Scientist: The target is a ComF family protein from Coriobacteriales: MEKDRSYLERALDALEETLWPTRCVGCDAVGELLCESCRSELPWIDQSRACPVCGAPYGRMVCTECKRDWPGDGVACALSYEGVARRIVTTYKDHHETRLAALIAQGLWKLLQELSETADAEGSPRLDLSSLDGIVVVPDTAEARTRRGFDHMELIGKHLSRLSGLPLFALLENRSTADLRHLGKEERARQMESAIACTQSTFGMRLLLVDDVITTGTTVKSCIRSLKAQGAPYVFTAAFARVW

The starting design is a 75-residue minibinder: MDSVTVEFEGFTFTFDHTPESEKFNQPKQALYKDPETGEDVIVLVSAKFGEDSATVYVRARAGDKTIVKRITIVN

In silico complex, binder last:
């Protein structure tokens, strides 16, 4: 058998695991990337109570977050942006724990499957997965990509593409060269809308737009408008977490 | 591999190998009417390149029916 690893090789493997142990993103315990206890504490949004337009928790009947006037064909978010869910996102984006991309994609995939099995007020599924043609991720600014050292949504999109079987499309660019973090809400919206560009015709495409966190929805709305302006008849948006 | 060409229902789709095409499926589309049913058919063809290969996806949708075909081409 190809089992004859030397004692030294086995000792070096054990040392490597000891020096760089996997720690739970939720509680920092050694062992797993997300332990069973922290997994059970994930703040899943009850989709029967969430706003179907912007994904806000508890907005099903009346939503003060969006007033039902967001573009696109629906928004859903898997988790409230708090507790363990917030730690997953911040650790992924700010601490280069790229293994969390698969976990985030799994949370998104679970959301999508739930929506396909759940009826809306008219008795139709919230989302028909078989009708989607491809995945589009919200593009990072060049500044954000440089600061992080990787494109965090590309990696999430890669894993979601693998889980869903949907191709991952390159249809959006973020052409902003400015750091938008210092701007007020209204000015940020104007800059983001002008910076997001759809780079080709989307005629006839039914698209799944994916983001990690929705806060005000400024970026997501710009992406949706850009995709629809190029012809896409359908853009559904899914995000891992929702700030509200 | 520098490029891939796909012919489908009289349409020709050409994809060039670029750094972006190594990460994303590059889509192109065509719309035509099925000559037997009269239904509109949207065809999406995309390609993603590897080091010595390309994977081509063909997605055709007519009404509520979607057909998917995946073809891997190796040098």
């Amino acid at each position: 058998m190809e089992k004859d690893r030397s004692y030294l090789e086995r000792a070096l493997d054990a040392l490597e695991e000891t020096l760089w142990p996997t720690r739970c993103v939720g509680c920092d315990a050694v062992g797993e990337l997300l332990c069973e206890s922290c997994r059970s504490e994930l703040p899943w949004i009850d989709q029967s109570r969430a706003c179907p337009v912007c994904g806000a928790p508890y907005g099903r009947m009346v939503c003060t977050e969006c007033k039902r006037d967001w573009p696109g064909d629906g928004v859903a978010c898997a988790l409230s942006y708090e507790g363990v869910a917030r730690r997953i996102v911040t650790t992924y984006k700010d601490h280069h724990e790229t293994r969390l991309a698969a976990l985030i994609a799994q949370g998104l995939w679970k959301l999508l499957q739930e929506l396909s099995e759940t009826a809306d007020a008219e008795g139709s599924p919230r989302l028909d997965l078989s009708s989607l043609d491809g995945i589009v991720v919200v593009p990072d600014t060049a500044e954000a990509r440089t600061r992080r050292g990787f494109d965090h949504m590309e990696l999430i999109g890669k894993h979601l593409s693998r889980l869903s079987g949907l191709p991952l499309f390159a249809l959006l660019e973020n052409r902003s060269t400015a750091d938008l973090r210092h701007l007020g809400k209204e000015e940020r919206a104007r800059q983001m809308e002008s910076a997001i560009a759809c780079t080709q015709s989307t005629f006839g495409m039914r698209l799944l737009l994916v983001d990690d966190v929705i806060t005000t929805g400024t970026t997501v709305k710009s992406c949706i408008r850009s995709l629809k302006a190029q012809g896409a008849p359908y853009v559904f948006t899914a995000a891992f977490a929702r700030v509200w | 591999m520098d490029s891939v060409t796909v012919e489908f229902e009289g349409f020709t789709f050409t994809f060039d190998h670029t750094p972006e095409s190594e990460k994303f499926n590059q889509p192109k589309q065509a719309l035509y009417k099925d000559p037997e049913t009269g239904e509109d058919v949207i065809v999406l063809v995309s390609a993603k390149f590897g080091e010595d290969s390309a994977t081509v996806y063909v997605r055709a949708r007519a009404g509520d029916k979607t057909i998917v075909k995946r073809i891997t081409i190796v040098n």

How does it sit?

Colleague: Its sheet and a neighboring loop cover the target's D133, P167 to A170, and Q200 to R206. Binder F24 and P27 meet target F169, while binder R59 and R61 form salt bridges with target D133. All structures and binding changes here come from computation, not measurement.

Scientist: What does N25->W + Y57->W do to the binder? N25 touches target P167, L168 and F169; Y57 has no steady contact.

Colleague: The modelled interaction gets stronger, making this the best design so far. W25 keeps a backbone hydrogen bond to target L168, and W57 reaches P167. Added nonpolar contact may explain it.

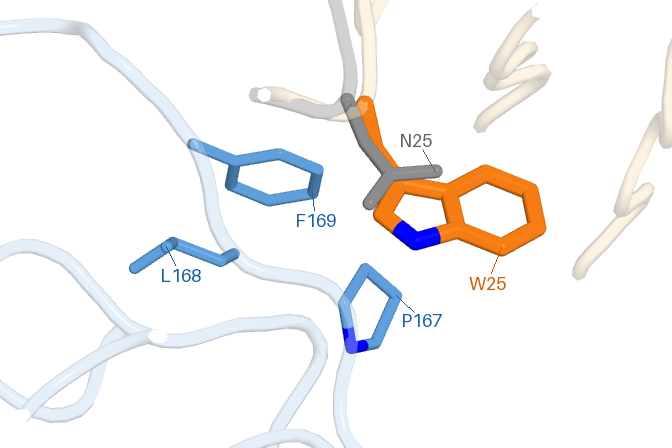
N25->W beside target P167, L168 and F169, with old side chains gray, new ones orange and target residues blue. The close-ups each come from a single predicted structure, whose polar contacts are dashed; the text counts only contacts that most of the models share.

Scientist: From there, K23->R + W25->E + Q29->F? K23 pairs with target E154, W25 covers P167 to F169, and Q29 hydrogen-bonds to S201 and F203.

Colleague: That is predicted to bind far more weakly. R23 keeps the salt bridge, but E25 loses target F169, and F29's ring cannot replace the hydrogen bonds. Either loss could matter.

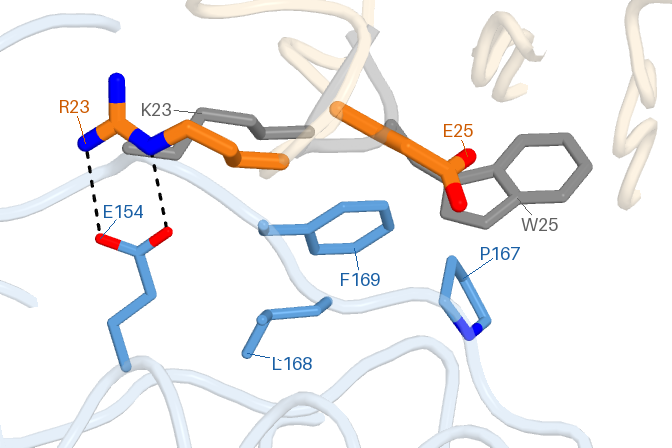
W25->E + K23->R near target E154 and P167 to F169.

Scientist: And E20->L + I42->S? E20 grazes target A170, and I42 rests on F203 and G204.

Colleague: The modelled interaction gets much weaker. L20 still only grazes, while small, polar S42 loses contact, probably leaving a nonpolar patch uncovered.

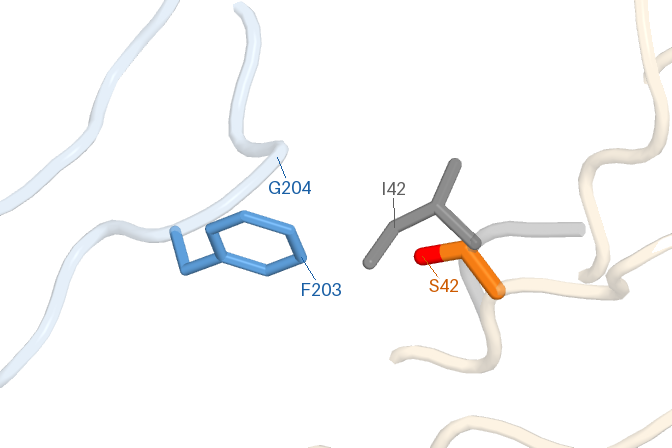
I42->S beside target F203 and G204.

Scientist: What about L31->Y + L44->R? L31 touches target F203; L44 lies against D133 and M205.

Colleague: Predicted binding is far weaker, with no reliable placement of the binder, so contacts cannot explain it.

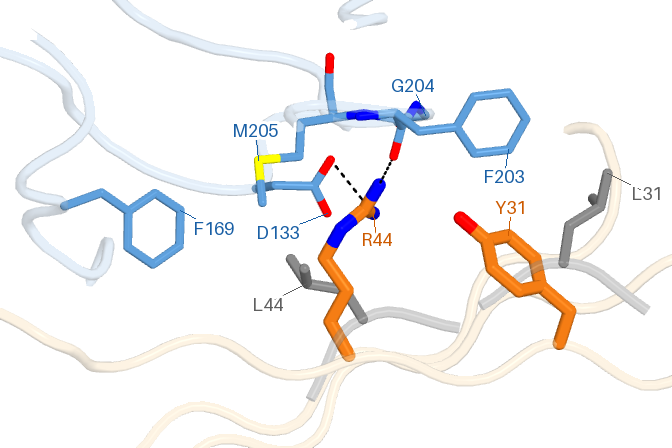
L44->R + L31->Y near target D133, F203 and M205.

Scientist: Take P27->L + Q29->N + I42->V. P27 touches target F169, M205 and Q200; Q29 bonds to S201 and F203; I42 covers F203 and G204.

Colleague: The modelled interaction weakens sharply. L27 keeps proline's contacts, but the shorter N29 misses target S201's backbone and V42 misses G204. Reach may matter.

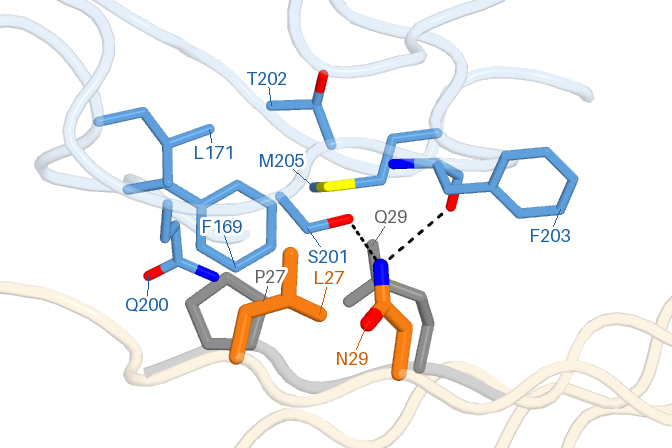
P27->L + Q29->N near target F169, S201, F203 and M205.

Scientist: How does W25->A + R59->K fare? W25 covers target P167 to F169; R59 bridges to D133 and bonds to the S130 and L132 backbones.

Colleague: It is predicted to bind more tightly and becomes the best design so far. A25 keeps the backbone bond to target L168, and K59 keeps arginine's partners. Binder W57 gains target G165 and L166, and binder S46 reaches F169, perhaps because alanine leaves room.

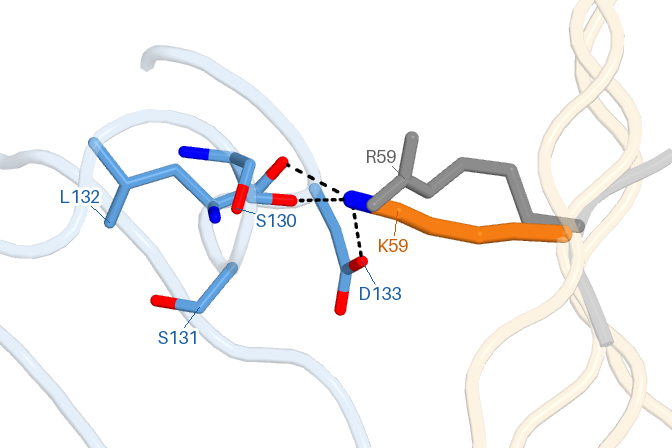
R59->K beside target S130 to D133.

Scientist: Now A25->N + Q29->P + W57->Y? A25 touches target P167 to F169, Q29 bonds to S201 and F203, and W57 spans G165 to P167.

Colleague: Much weaker binding is predicted. N25 keeps alanine's contacts, but P29 trades hydrogen bonds for contact with target M205, and Y57 loses touch. Both losses plausibly contribute.

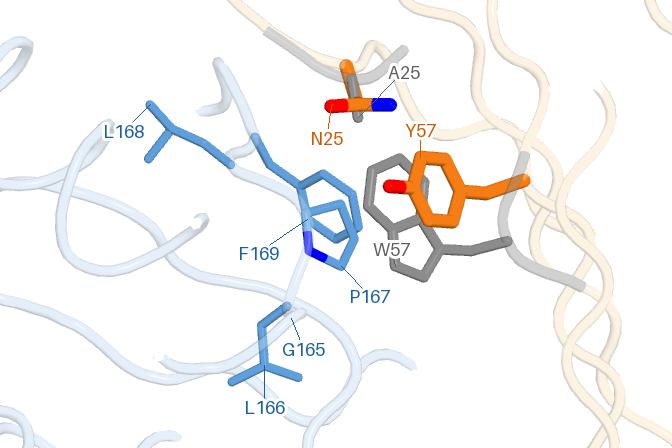
A25->N + W57->Y near target G165 to F169.

Scientist: And F24->W + P27->V + R70->L? F24 touches target E154 and L168 to A170, P27 meets F169 and M205, and R70 brushes G165.

Colleague: The modelled interaction becomes far weaker. V27 keeps proline's partners and L70 makes no steady contact. W24 shifts toward target P167 while binder A25 loses its contacts, suggesting the larger ring displaces the loop.

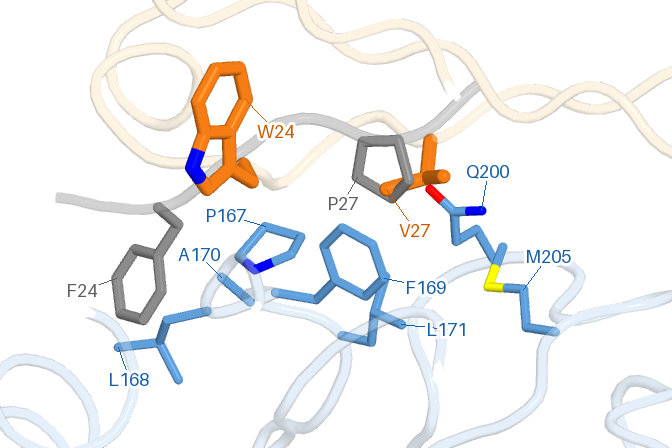
F24->W + P27->V near target P167 to A170 and M205.

Scientist: What of P27->M + L44->V + R61->Q? P27 and L44 share target M205, also touching F169 and D133 respectively; R61 contacts D133, G204 and R206.

Colleague: This variant is predicted to bind much more weakly. M27 and V44 keep those contacts, but neutral Q61 only skims target R206. The lost salt bridge is a likely cause.

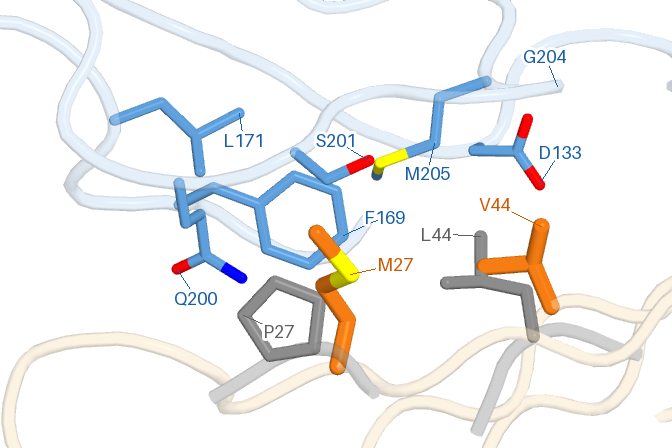
P27->M + L44->V near target D133, F169 and M205.

Scientist: Consider L44->M + R61->H. Both original residues touch target D133, with L44 also on M205 and R61 on G204 and R206.

Colleague: The modelled interaction is far weaker. The binder shifts, neither new residue holds contact, and binder K59 loses its salt bridge too. This pair may help fix the orientation.

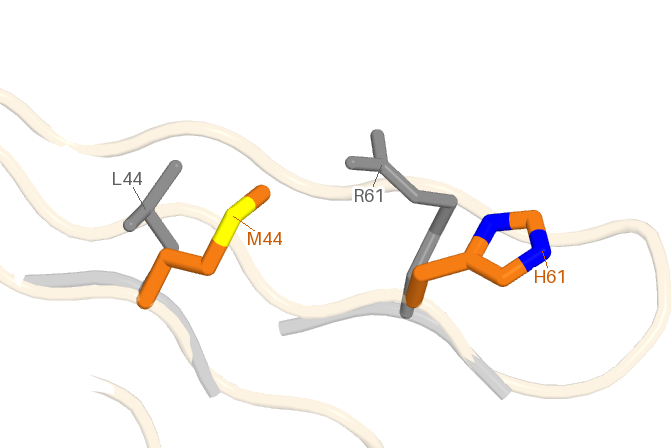
R61->H + L44->M, with the old binder laid onto the new pose and no target residue close enough to draw.

Scientist: And Q29->R + I42->F? Q29 bonds to the backbone of target S201 and F203; I42 covers F203 and G204.

Colleague: Predicted binding is about unchanged, so neither is kept. R29 preserves both bonds and adds target M205, while F42 touches only G204. Gains and losses may cancel.

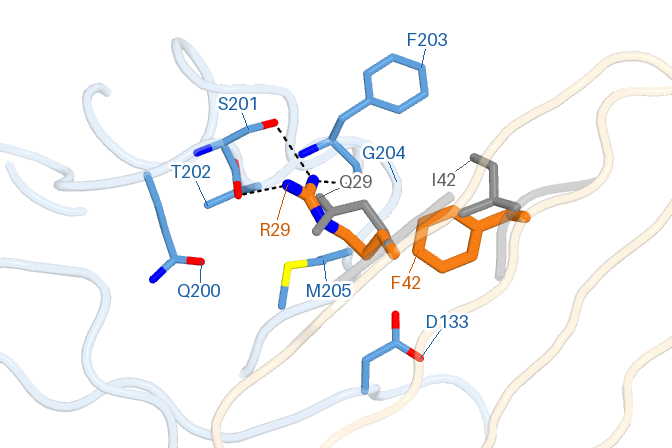
Q29->R + I42->F along target Q200 to M205.

Scientist: What happens with F24->V + W57->E? F24 touches target E154 and L168 to A170; W57 spans G165 to P167.

Colleague: The modelled interaction gets much weaker, and no dependable pose emerges. Removing two aromatic rings probably costs too much packing.

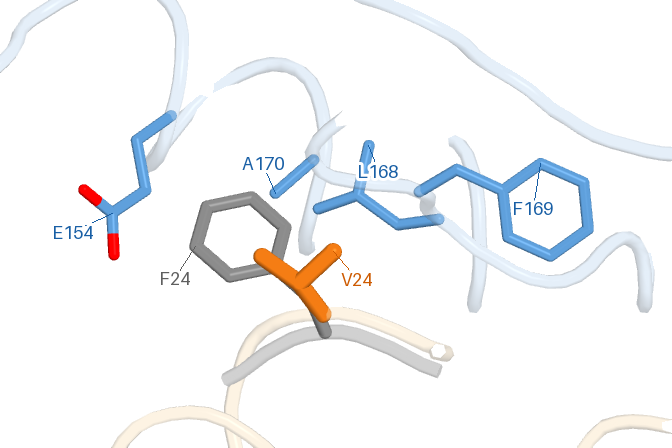
F24->V near target E154 and L168 to A170, with the variant laid onto the earlier pose.

Scientist: Then K23->M + A25->N? K23 pairs with target E154, and A25 sits against P167 to F169.

Colleague: It is predicted to bind more weakly. M23 swaps the salt bridge for contact with target K158. N25 adds a hydrogen bond to L168, but binder W57 and S46 lose contacts, possibly through crowding.

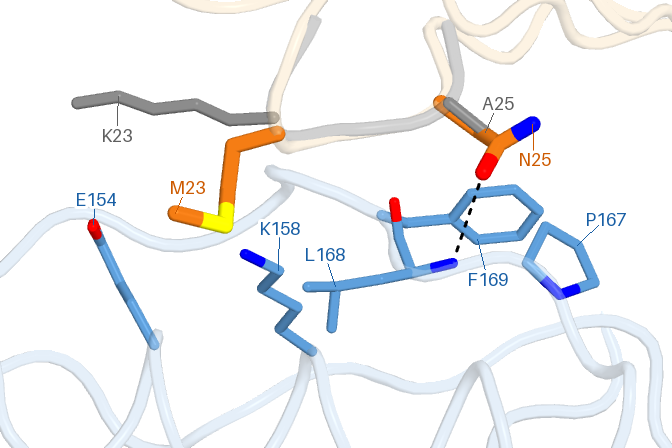
A25->N + K23->M near target E154, K158 and P167 to F169.

Scientist: How about R61->E + R70->S? R61 contacts target D133, G204 and R206; R70 skims G165.

Colleague: Predicted binding drops steeply, without a trustworthy pose. Glutamate may be repelled by target D133.

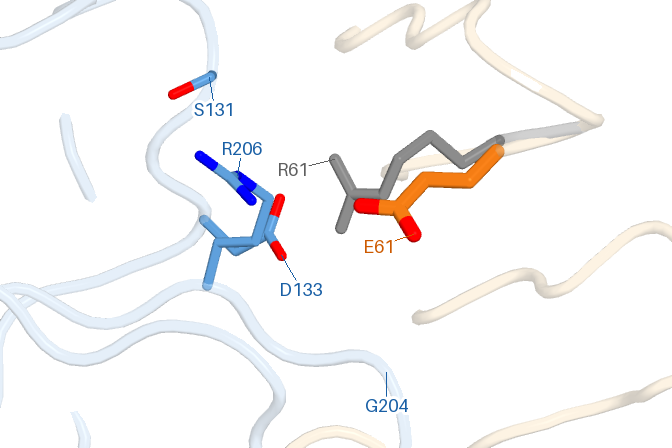
R61->E near target D133, G204 and R206, with the variant laid onto the earlier pose.

Scientist: And A25->L + R61->H? A25 touches target P167 to F169, and R61 again has D133, G204 and R206.

Colleague: The modelled interaction weakens greatly. H61 hydrogen-bonds to target D133 but forms no salt bridge. L25 adds a backbone bond to A170, yet binder W57 and S46 lose contacts, again suggesting crowding.

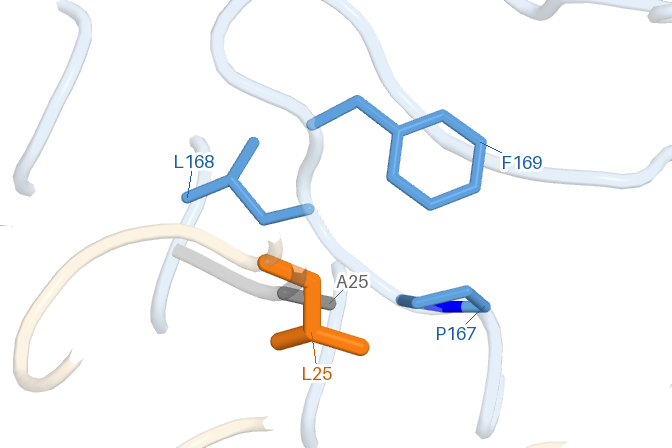
A25->L beside target P167 to F169.

Scientist: What about L31->M + K59->R + V68->G? L31 and V68 have no steady contact here; K59 engages target S130, L132 and D133.

Colleague: Tighter binding is predicted, so this becomes the best design so far. M31 reaches target F203, R59 keeps lysine's partners, and binder R61 gains a bond to S131's backbone. G68 makes no steady contact. Methionine's flexible reach may help, though no substitution is isolated.

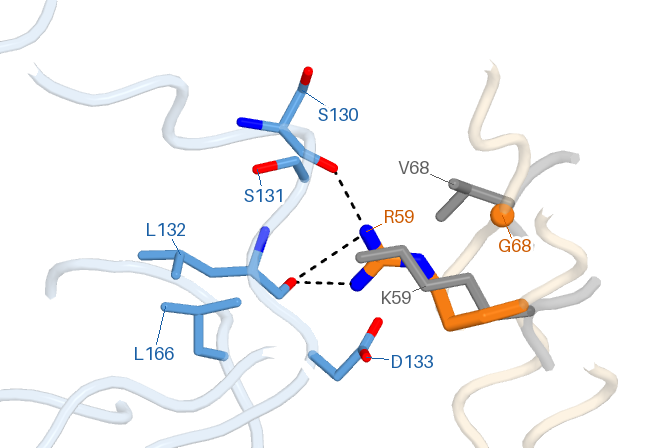
K59->R + V68->G near target S130 to D133 and L166.

Scientist: From that design, P27->S + L44->Y + S46->V? P27 touches target F169, Q200 and M205, L44 touches D133 and M205, and S46 meets F169.

Colleague: It is predicted to bind far more weakly. Y44 bonds to the target backbone from F203 to M205 and V46 adds P167, but S27 hardly reaches F169. Lost proline packing or tyrosine's bulk could outweigh those gains.

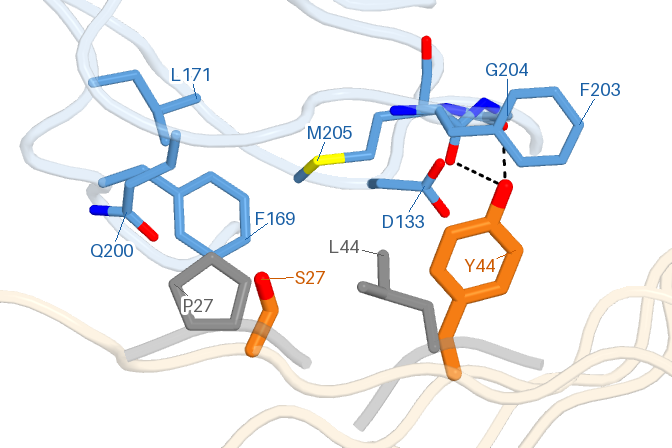
L44->Y + P27->S near target D133, F169 and F203 to M205.

Scientist: And T55->I + R59->K? T55 has no steady contact; R59 engages target S130, L132 and D133.

Colleague: The modelled interaction stays much the same, and neither is kept. I55 remains off the interface, while K59 loses target S130 but keeps the salt bridge, suggesting either positive residue serves.

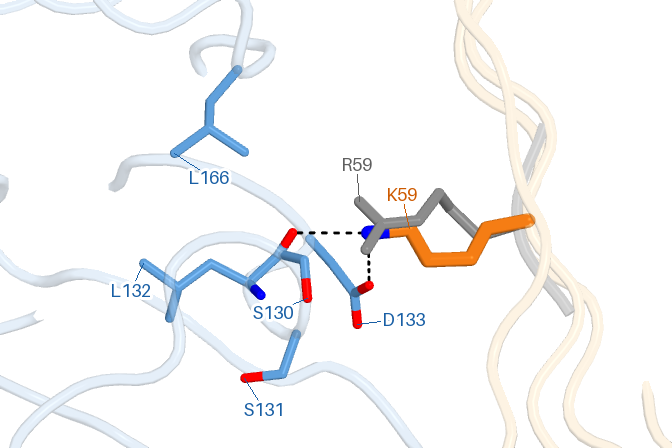
R59->K near target S130 to D133 and L166.

Scientist: Which design is best overall?

Colleague: The one carrying N25->A + L31->M + Y57->W + V68->G, predicted to bind far more tightly than the start, with a confidently modelled interface: MDSVTVEFEGFTFTFDHTPESEKFAQPKQAMYKDPETGEDVIVLVSAKFGEDSATVWVRARAGDKTIGKRITIVN

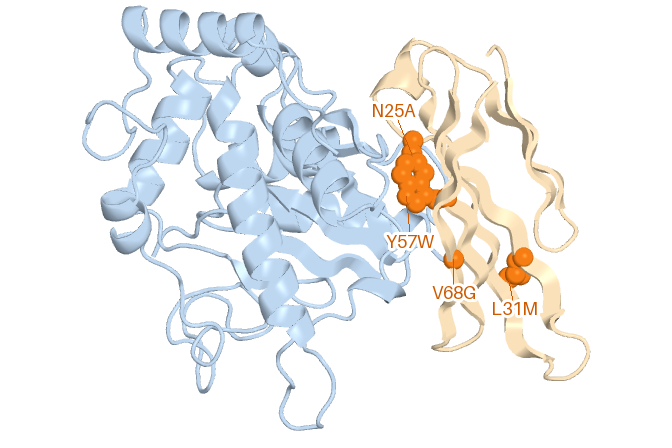
The final complex, target pale blue and binder pale orange, with side chains that differ from the start as orange spheres.

Scientist: So what does this target want?

Colleague: The predictions favor nonpolar cover over its loops: binder F24 and P27 on target F169, W57 on L166 and P167, M31 and I42 on F203, and L44 on M205. Binder position 25 seems best small, since its backbone supplies the bond to target L168. Position 29 suits a long hydrogen-bond donor, glutamine or arginine.

They also favor positive binder residues facing the target's acids: K23 at E154, and R61 plus arginine or lysine at 59 beside D133. Avoid removing those charges, crowding positions 24 and 25, or putting small polar residues at 27 and 42. Every variant replacing P27, L44 or R61 is predicted to bind far more weakly, although substitutions always come in groups, so each position's role remains an inference.